Interviewer: The target is an acylphosphatase from Spirochaetota: MLAKSYIVTGRVQGVGFRWFVLGRARSLDITGWVRNLPDGSVEVRAEGSEAALESLESLLEKGPAGSMVRDVQSRPSSASERYHDFDITY

The starting nanobody, numbered sequentially along its chain, is: QVQLVESGGGSVQAGGSLRLSCAASGYTSGISEVGWFRQAPGKEREGVAALSFINGFIYYADSVKGRFTVSLDNAKNTVYLQMNSLKPEDTALYYCAAFVLIGFTAEGSISIDYWGQGTQVTVSA

Folding the sequences together gives this model.
Amino acid sequence: MLAKSYIVTGRVQGVGFRWFVLGRARSLDITGWVRNLPDGSVEVRAEGSEAALESLESLLEKGPAGSMVRDVQSRPSSASERYHDFDITY
Amino acid sequence: QVQLVESGGGSVQAGGSLRLSCAASGYTSGISEVGWFRQAPGKEREGVAALSFINGFIYYADSVKGRFTVSLDNAKNTVYLQMNSLKPEDTALYYCAAFVLIGFTAEGSISIDYWGQGTQVTVSA
């Protein structure tokens, strides 16, 4: 199990991006959360298998129709085992 | 400013149906997506269903797929959640949320989330 954090920039708030991430993360058995940041970016905290995280990363780079992803920055994070599901947070 | 008013909650027997309404007023032209969340006692709030006006994307949580339907009445600025085949585990306070695009920064688009007060749904066995 790996843990990563992502910062996604571009036209990603107000375009269904958080719901897109929610649905994809849950289908990949990823736990964690997604939220909007005050600067217009979206932050994702994800814990899952290496394969699931690789799939999530590809999906973040594409985004849903109507979004325009400029960049996805990832970094390792400490696995916490605190998350039992995936949801939108604030 | 956007104001959201939920209605349609109540008590129902398992297997029954309810339709929740979320009426929006104020700056409704800026609403880009709407969503339904729920929070059961002792649990974290969870996203249930959503509709994006930007691309028509619709989300349903796996626990409600095939039973819940989100729909829109543009003329009334109202979003509905039709809940069929209700189960005791659907018991929760249901919130409507509206997601409003308000501007941009160097990092991206900015949205603000507006919330209703919630409406209680109770499903008895």

Designer: All structures and binding effects here are model predictions, and experiments might show something different.

Interviewer: What does E107K do in the nanobody's CDR3?

Designer: It is predicted to bind worse. E107 sits near the like-charged target D39, and lysine turns that into a salt bridge while keeping the backbone hydrogen bonds. Binder L101 loses contact with target G14, but the contacts don't clearly explain the decline. The starting design remains the parent.

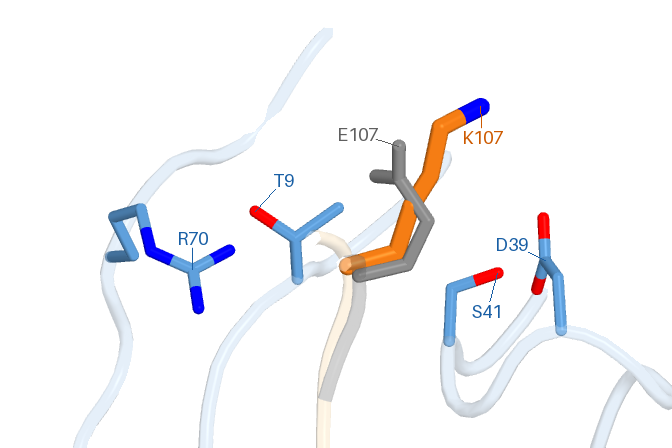
E107K beside target T9, D39 and R70, with the old side chain gray, the new one orange and the target blue. Only one of the repeated predictions is pictured each time, with dashes for its possible hydrogen bonds; the text follows the consensus of the predictions, so the two can differ.

Interviewer: And D113Q, further along CDR3?

Designer: Predicted affinity decreases. D113 forms a salt bridge with target R18 and a hydrogen bond with target Y90. Neutral glutamine still rests against Y90 but loses both, which suggests the negative charge matters.

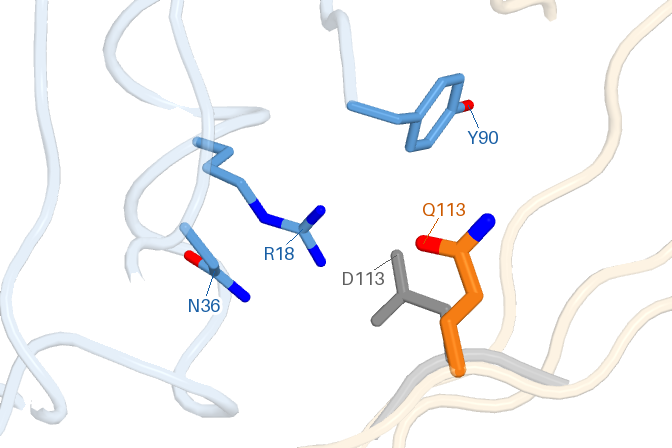
D113Q with target R18, N36 and Y90.

Interviewer: What about E107D, which keeps the charge?

Designer: This candidate is far inferior by the score, and the model cannot place it reliably. Aspartate is one carbon shorter and may fit poorly against target T9 and D39 in this parent.

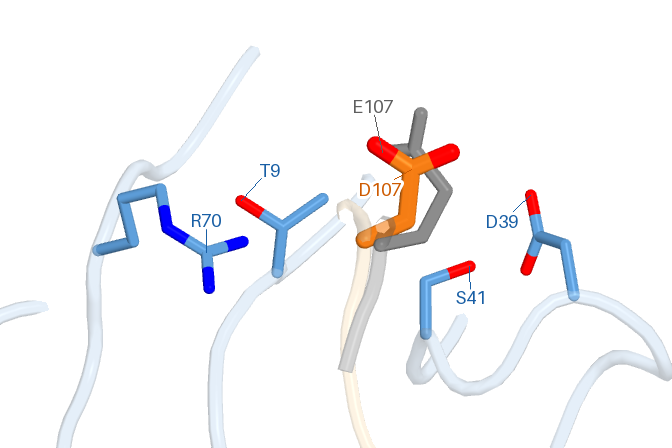
E107D with target T9, D39 and R70.

Interviewer: How does Y59M fare in CDR2?

Designer: It is predicted to bind much more weakly, with no dependable pose. The tyrosine lies across target W19, L22 and G23 and hydrogen-bonds to R26 on the same helix. Methionine offers neither the flat ring nor the hydroxyl, and both may contribute.

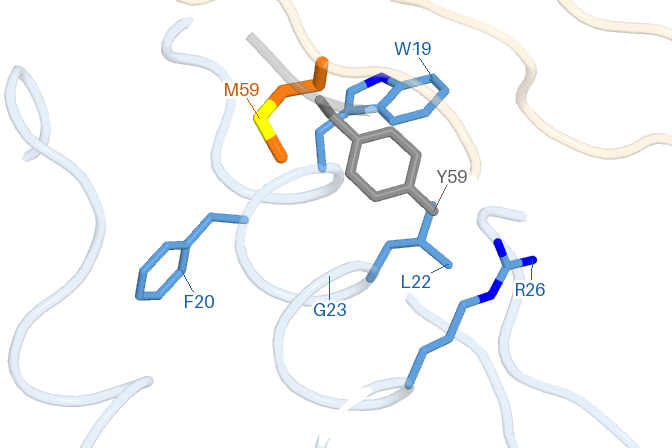
Y59M with target W19, L22, G23 and R26.

Interviewer: Take N55F+D113T, spanning CDR2 and CDR3.

Designer: Predicted affinity falls sharply, and the pose is uncertain. Phenylalanine cannot make N55's hydrogen bond to the backbone of target A65, and threonine cannot form the salt bridge to target R18. Either substitution could be responsible.

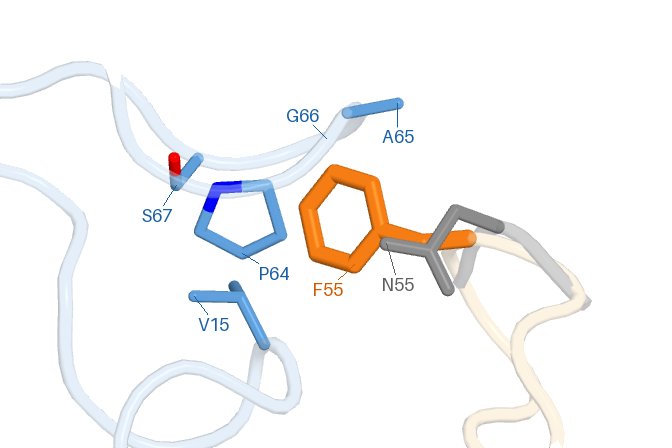
N55F, laid onto the parent's pose, with target V15, A65 and G66.

Interviewer: What happens with S32I in CDR1?

Designer: It is predicted to bind far worse, without a trustworthy placement. The small serine hydrogen-bonds to the backbone of target G14. A branched, nonpolar side chain probably crowds that loop.

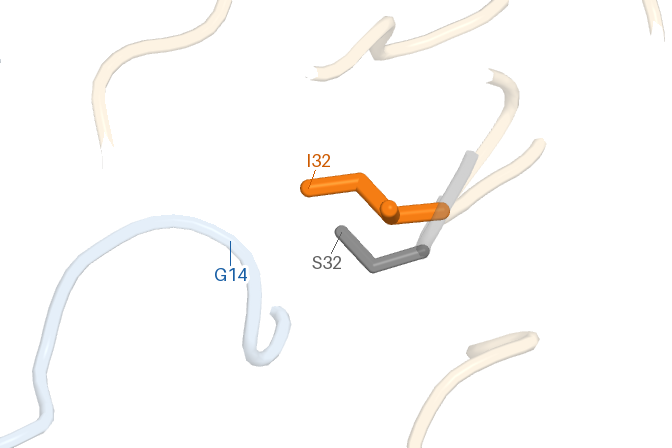
S32I with target G14.

Interviewer: And F57M in CDR2?

Designer: By the score it is greatly inferior, and no convincing complex emerges. F57 nestles against target W19 and F20. Methionine is also hydrophobic, so this aromatic patch seems to want a rigid ring in particular.

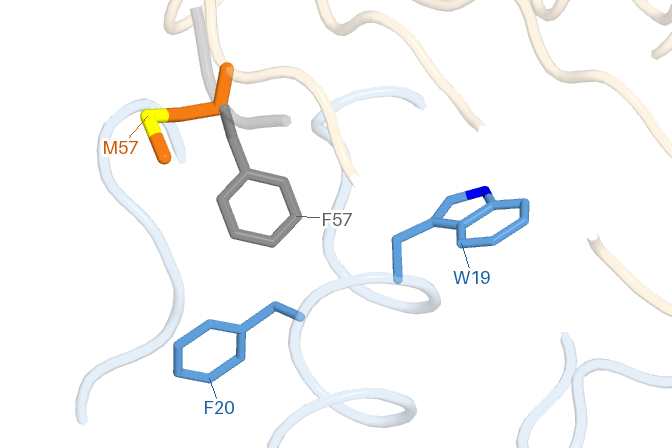
F57M with target W19 and F20.

Interviewer: What does F104N do in CDR3?

Designer: It is predicted to bind more weakly. The phenylalanine lies against target R11, a favorable pairing of ring and arginine, whereas asparagine makes no lasting contact. Binder S109 also loses hydrogen bonds to the backbone of target G10 and V12, so the ring may help position the loop.

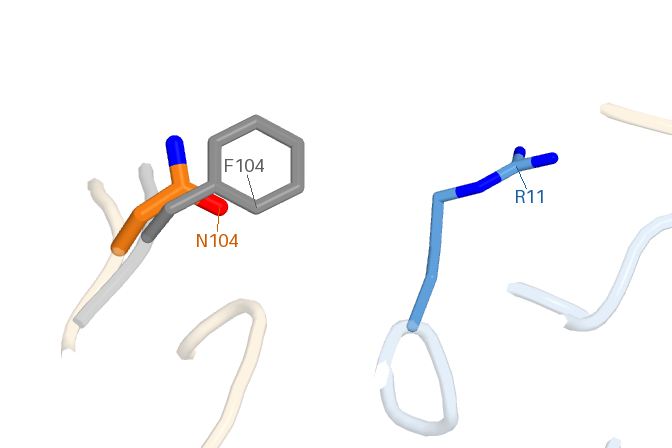
F104N with target R11.

Interviewer: How about N55G in CDR2?

Designer: Predicted affinity increases, and this becomes the parent. Glycine gives up the hydrogen bond to target A65 and only grazes it. However, binder S52 gains a hydrogen bond to the backbone of target V15, and binder F57 reaches target P64. Removing the side chain may let CDR2 settle closer.

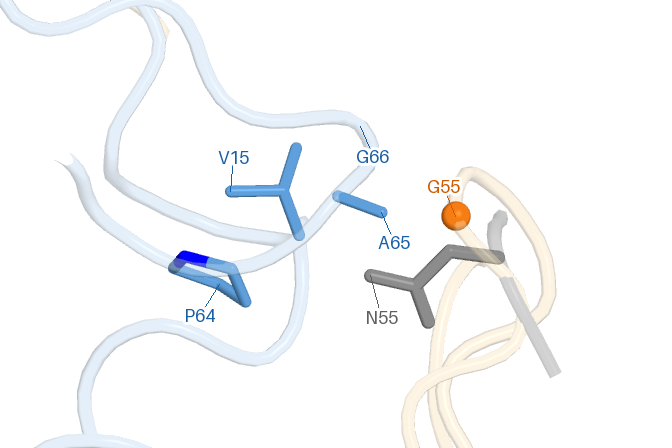
N55G with target V15, P64, A65 and G66.

Interviewer: From that parent, what about G55S+S111L?

Designer: The pair is predicted to bind much worse, and its placement is unreliable. Serine restores a side chain near target A65 and G66, while leucine adds nonpolar bulk where CDR3's S111 meets target Q13. Either could crowd the interface.

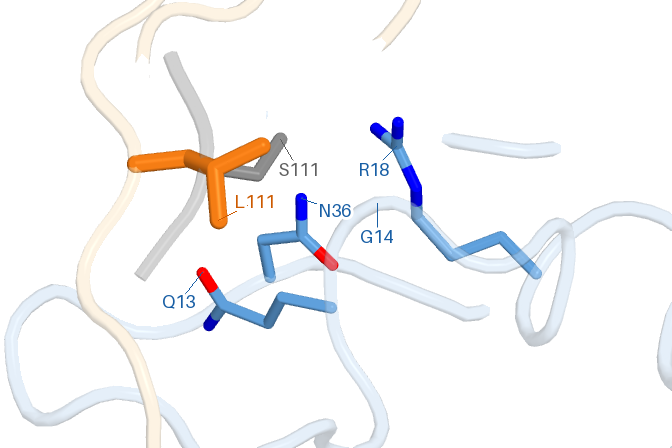
S111L with target Q13, R18 and N36.

Interviewer: And I54E in CDR2?

Designer: It is inferior by the score. Glutamate trades isoleucine's packing against target V15 and G66 for a salt bridge with target R11, and binder G47 loses its backbone hydrogen bond to target D87. The new ion pair may not repay the cost of bringing a charge near V15.

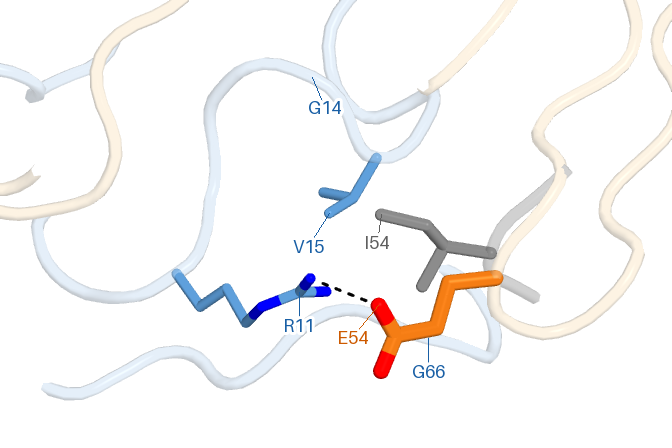
I54E with target R11, V15 and G66.

Interviewer: What comes of G108S in CDR3?

Designer: It is predicted to bind more tightly and is carried forward. Like the glycine, the serine only brushes the target, but its neighbors rearrange. Binder A106 switches its backbone hydrogen bond from target R70 to R11, and binder E107's backbone pairs with R11 instead of G10. Binder E33 and S52 gain bonds to the backbone of target V15 and G16, respectively. Some bonds are lost too, so I infer a better loop shape rather than a direct grip.

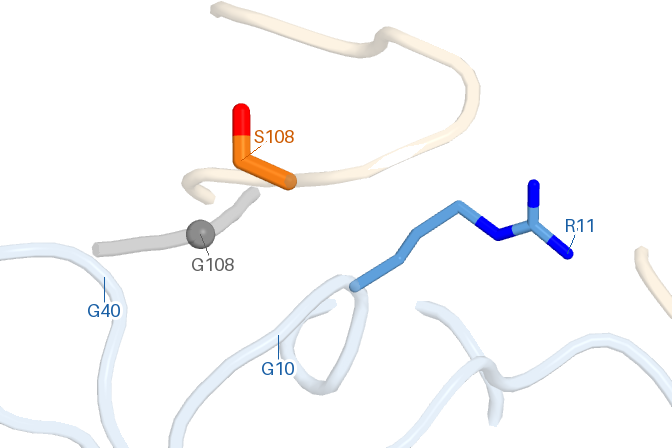
G108S with target G10, R11 and G40.

Interviewer: What about F99E+F104R, both in CDR3?

Designer: Predicted affinity is about unchanged, so the parent stays. E99 replaces packing against target R18 and W19 with a salt bridge to R18 and hydrogen bonds to N36 and the G14 backbone. R104 still touches target R11 but puts two positive charges together. A gain and a loss may cancel, though this candidate cannot separate them.

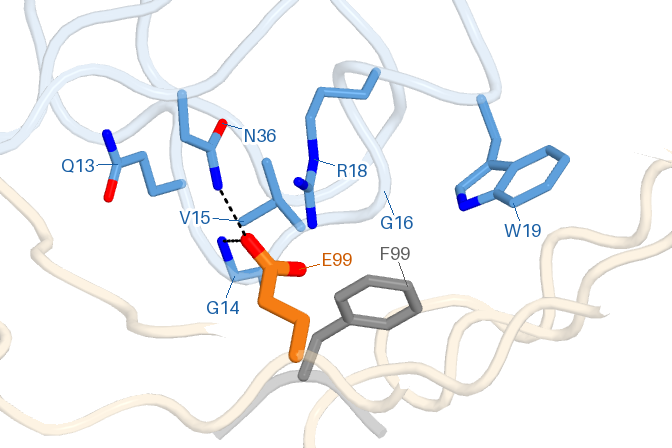
F99E with target G14, R18, W19 and N36.

Interviewer: And E107D+I110V in the same loop?

Designer: It is roughly level by the score and is not kept. D107 retains the backbone pairing with target R11 and the packing against M68, but drops the bond to R70. Either side chain at 110 makes only glancing contact.

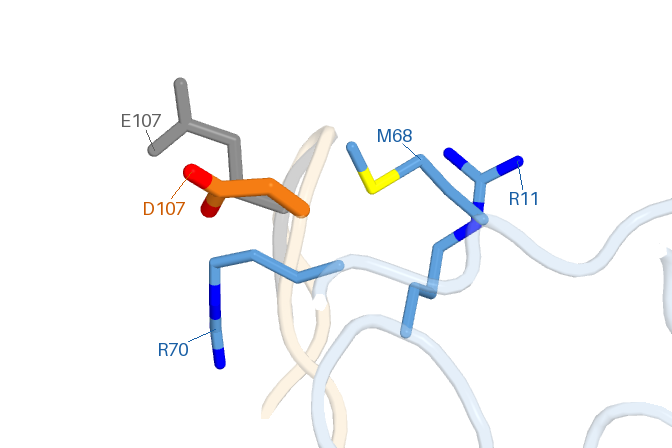
E107D with target R11, M68 and R70.

Interviewer: What does I110V do alone?

Designer: It is predicted to bind about as well as the parent. Both residues merely skim target Q13, P38 and G40, so the extra methyl group appears dispensable.

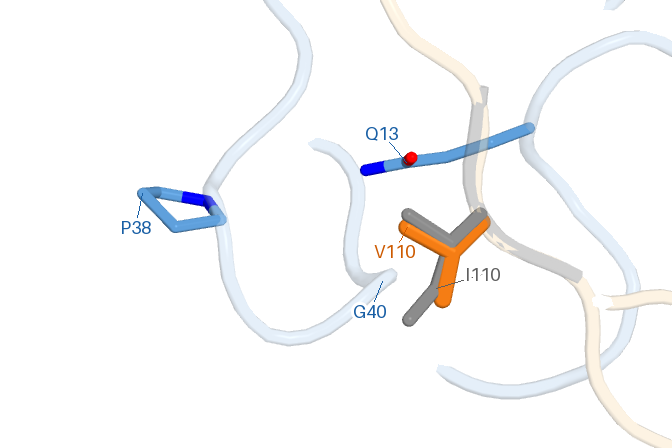
I110V with target Q13, P38 and G40.

Interviewer: And E107D alone, on this parent?

Designer: Predicted affinity hardly moves, and the parent is retained. Aspartate keeps the contacts with target R11, M68 and R70. This substitution is very damaging in the starting design, where position 107 lies against target T9 and D39. With the loop rearranged, side-chain length seems to matter less.

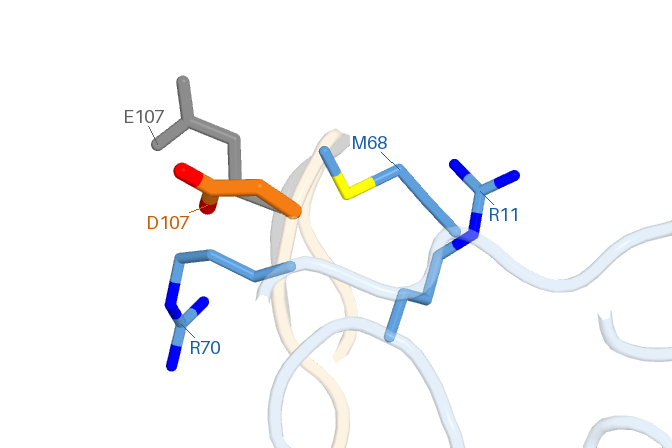
E107D with target R11, M68 and R70.

Interviewer: How does I54G+F99E fare?

Designer: It is superior by the score and becomes the parent. G54 gives up packing against target V15 and G66, while E99 again bonds to target R18, N36 and G14. Binder E33 also gains a salt bridge with R18, although it and binder S32 lose their hydrogen bonds to G14. Surrounding the arginine with acids plausibly helps, as might a more flexible CDR2, but neither substitution appears alone.

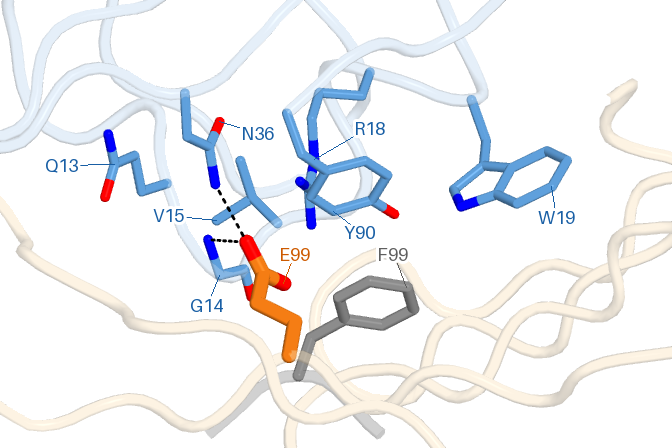
F99E with target G14, R18, N36 and Y90.

Interviewer: What about D113W in CDR3?

Designer: It is predicted to bind far more weakly, with no credible pose. Tryptophan removes a salt bridge to target R18 and adds a large ring beside target Y90. As with glutamine, the lost charge is a likely cause, perhaps worsened by bulk.

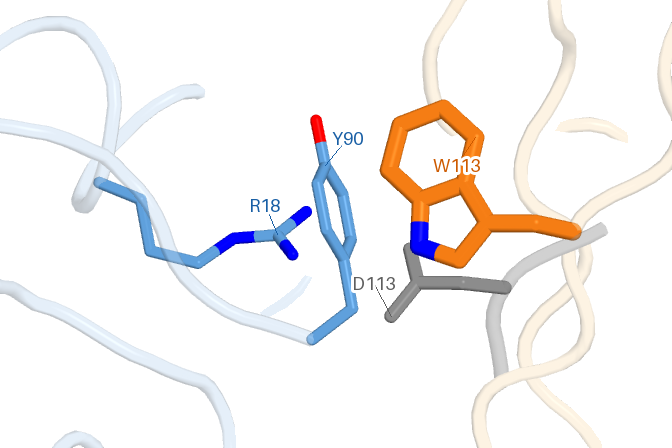
D113W with target R18 and Y90.

Interviewer: And G55V+Y59G in CDR2?

Designer: Predicted affinity decreases greatly. V55 gains packing against target V15, but G59 loses the tyrosine's hold on target L22, G23 and R26 and scarcely reaches W19. Framework residue F37 also loses contact with target W19 and Y90. Given Y59M, I suspect the missing tyrosine, though valine may contribute.

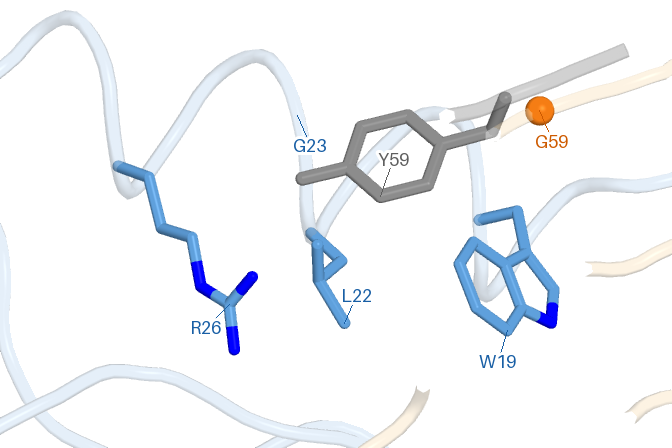
Y59G with target W19, L22, G23 and R26.

Interviewer: Which design comes out best overall?

Designer: The one carrying I54G+N55G+F99E+G108S. It is predicted to bind far better than the start, and its interface is modelled with confidence. Its sequence is: QVQLVESGGGSVQAGGSLRLSCAASGYTSGISEVGWFRQAPGKEREGVAALSFGGGFIYYADSVKGRFTVSLDNAKNTVYLQMNSLKPEDTALYYCAAEVLIGFTAESSISIDYWGQGTQVTVSA

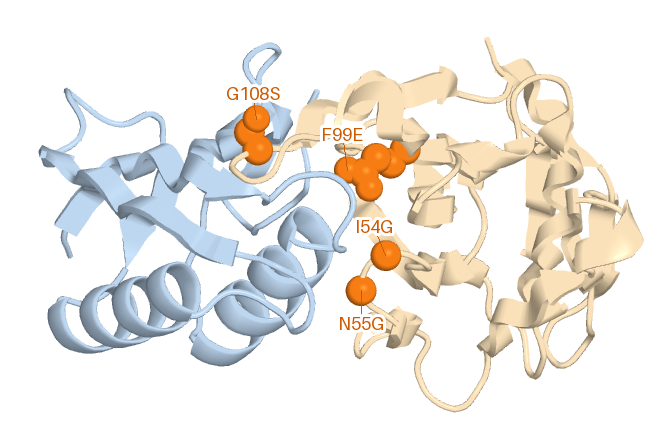
The final complex, with the target pale blue, the binder pale orange and the side chains that differ from the start as orange spheres.

Interviewer: What does this target want from a binder?

Designer: The predictions favor aromatic rings around target W19 and its helix, supplied by binder F57 and Y59 along with framework F37. Y59's hydroxyl also reaches target R26, and binder F104 covers target R11. They favor acids around target R18: D113 has the clearest support, and E33 and E99 join it in the best design.

Beside the target's loops, small residues fare well, with glycine at binder positions 54 and 55 and serine at 32, 108 and 111. Binder S109 and S111 hydrogen-bond along target V12 and Q13. Position 110 tolerates valine, while tolerance at 107 depends on the parent.

The predictions argue against replacing the rings at 57 and 59, neutralizing 113 or adding bulk at 32. They also warn against trusting a new salt bridge by itself, since E107K and I54E each make one and both lower predicted affinity.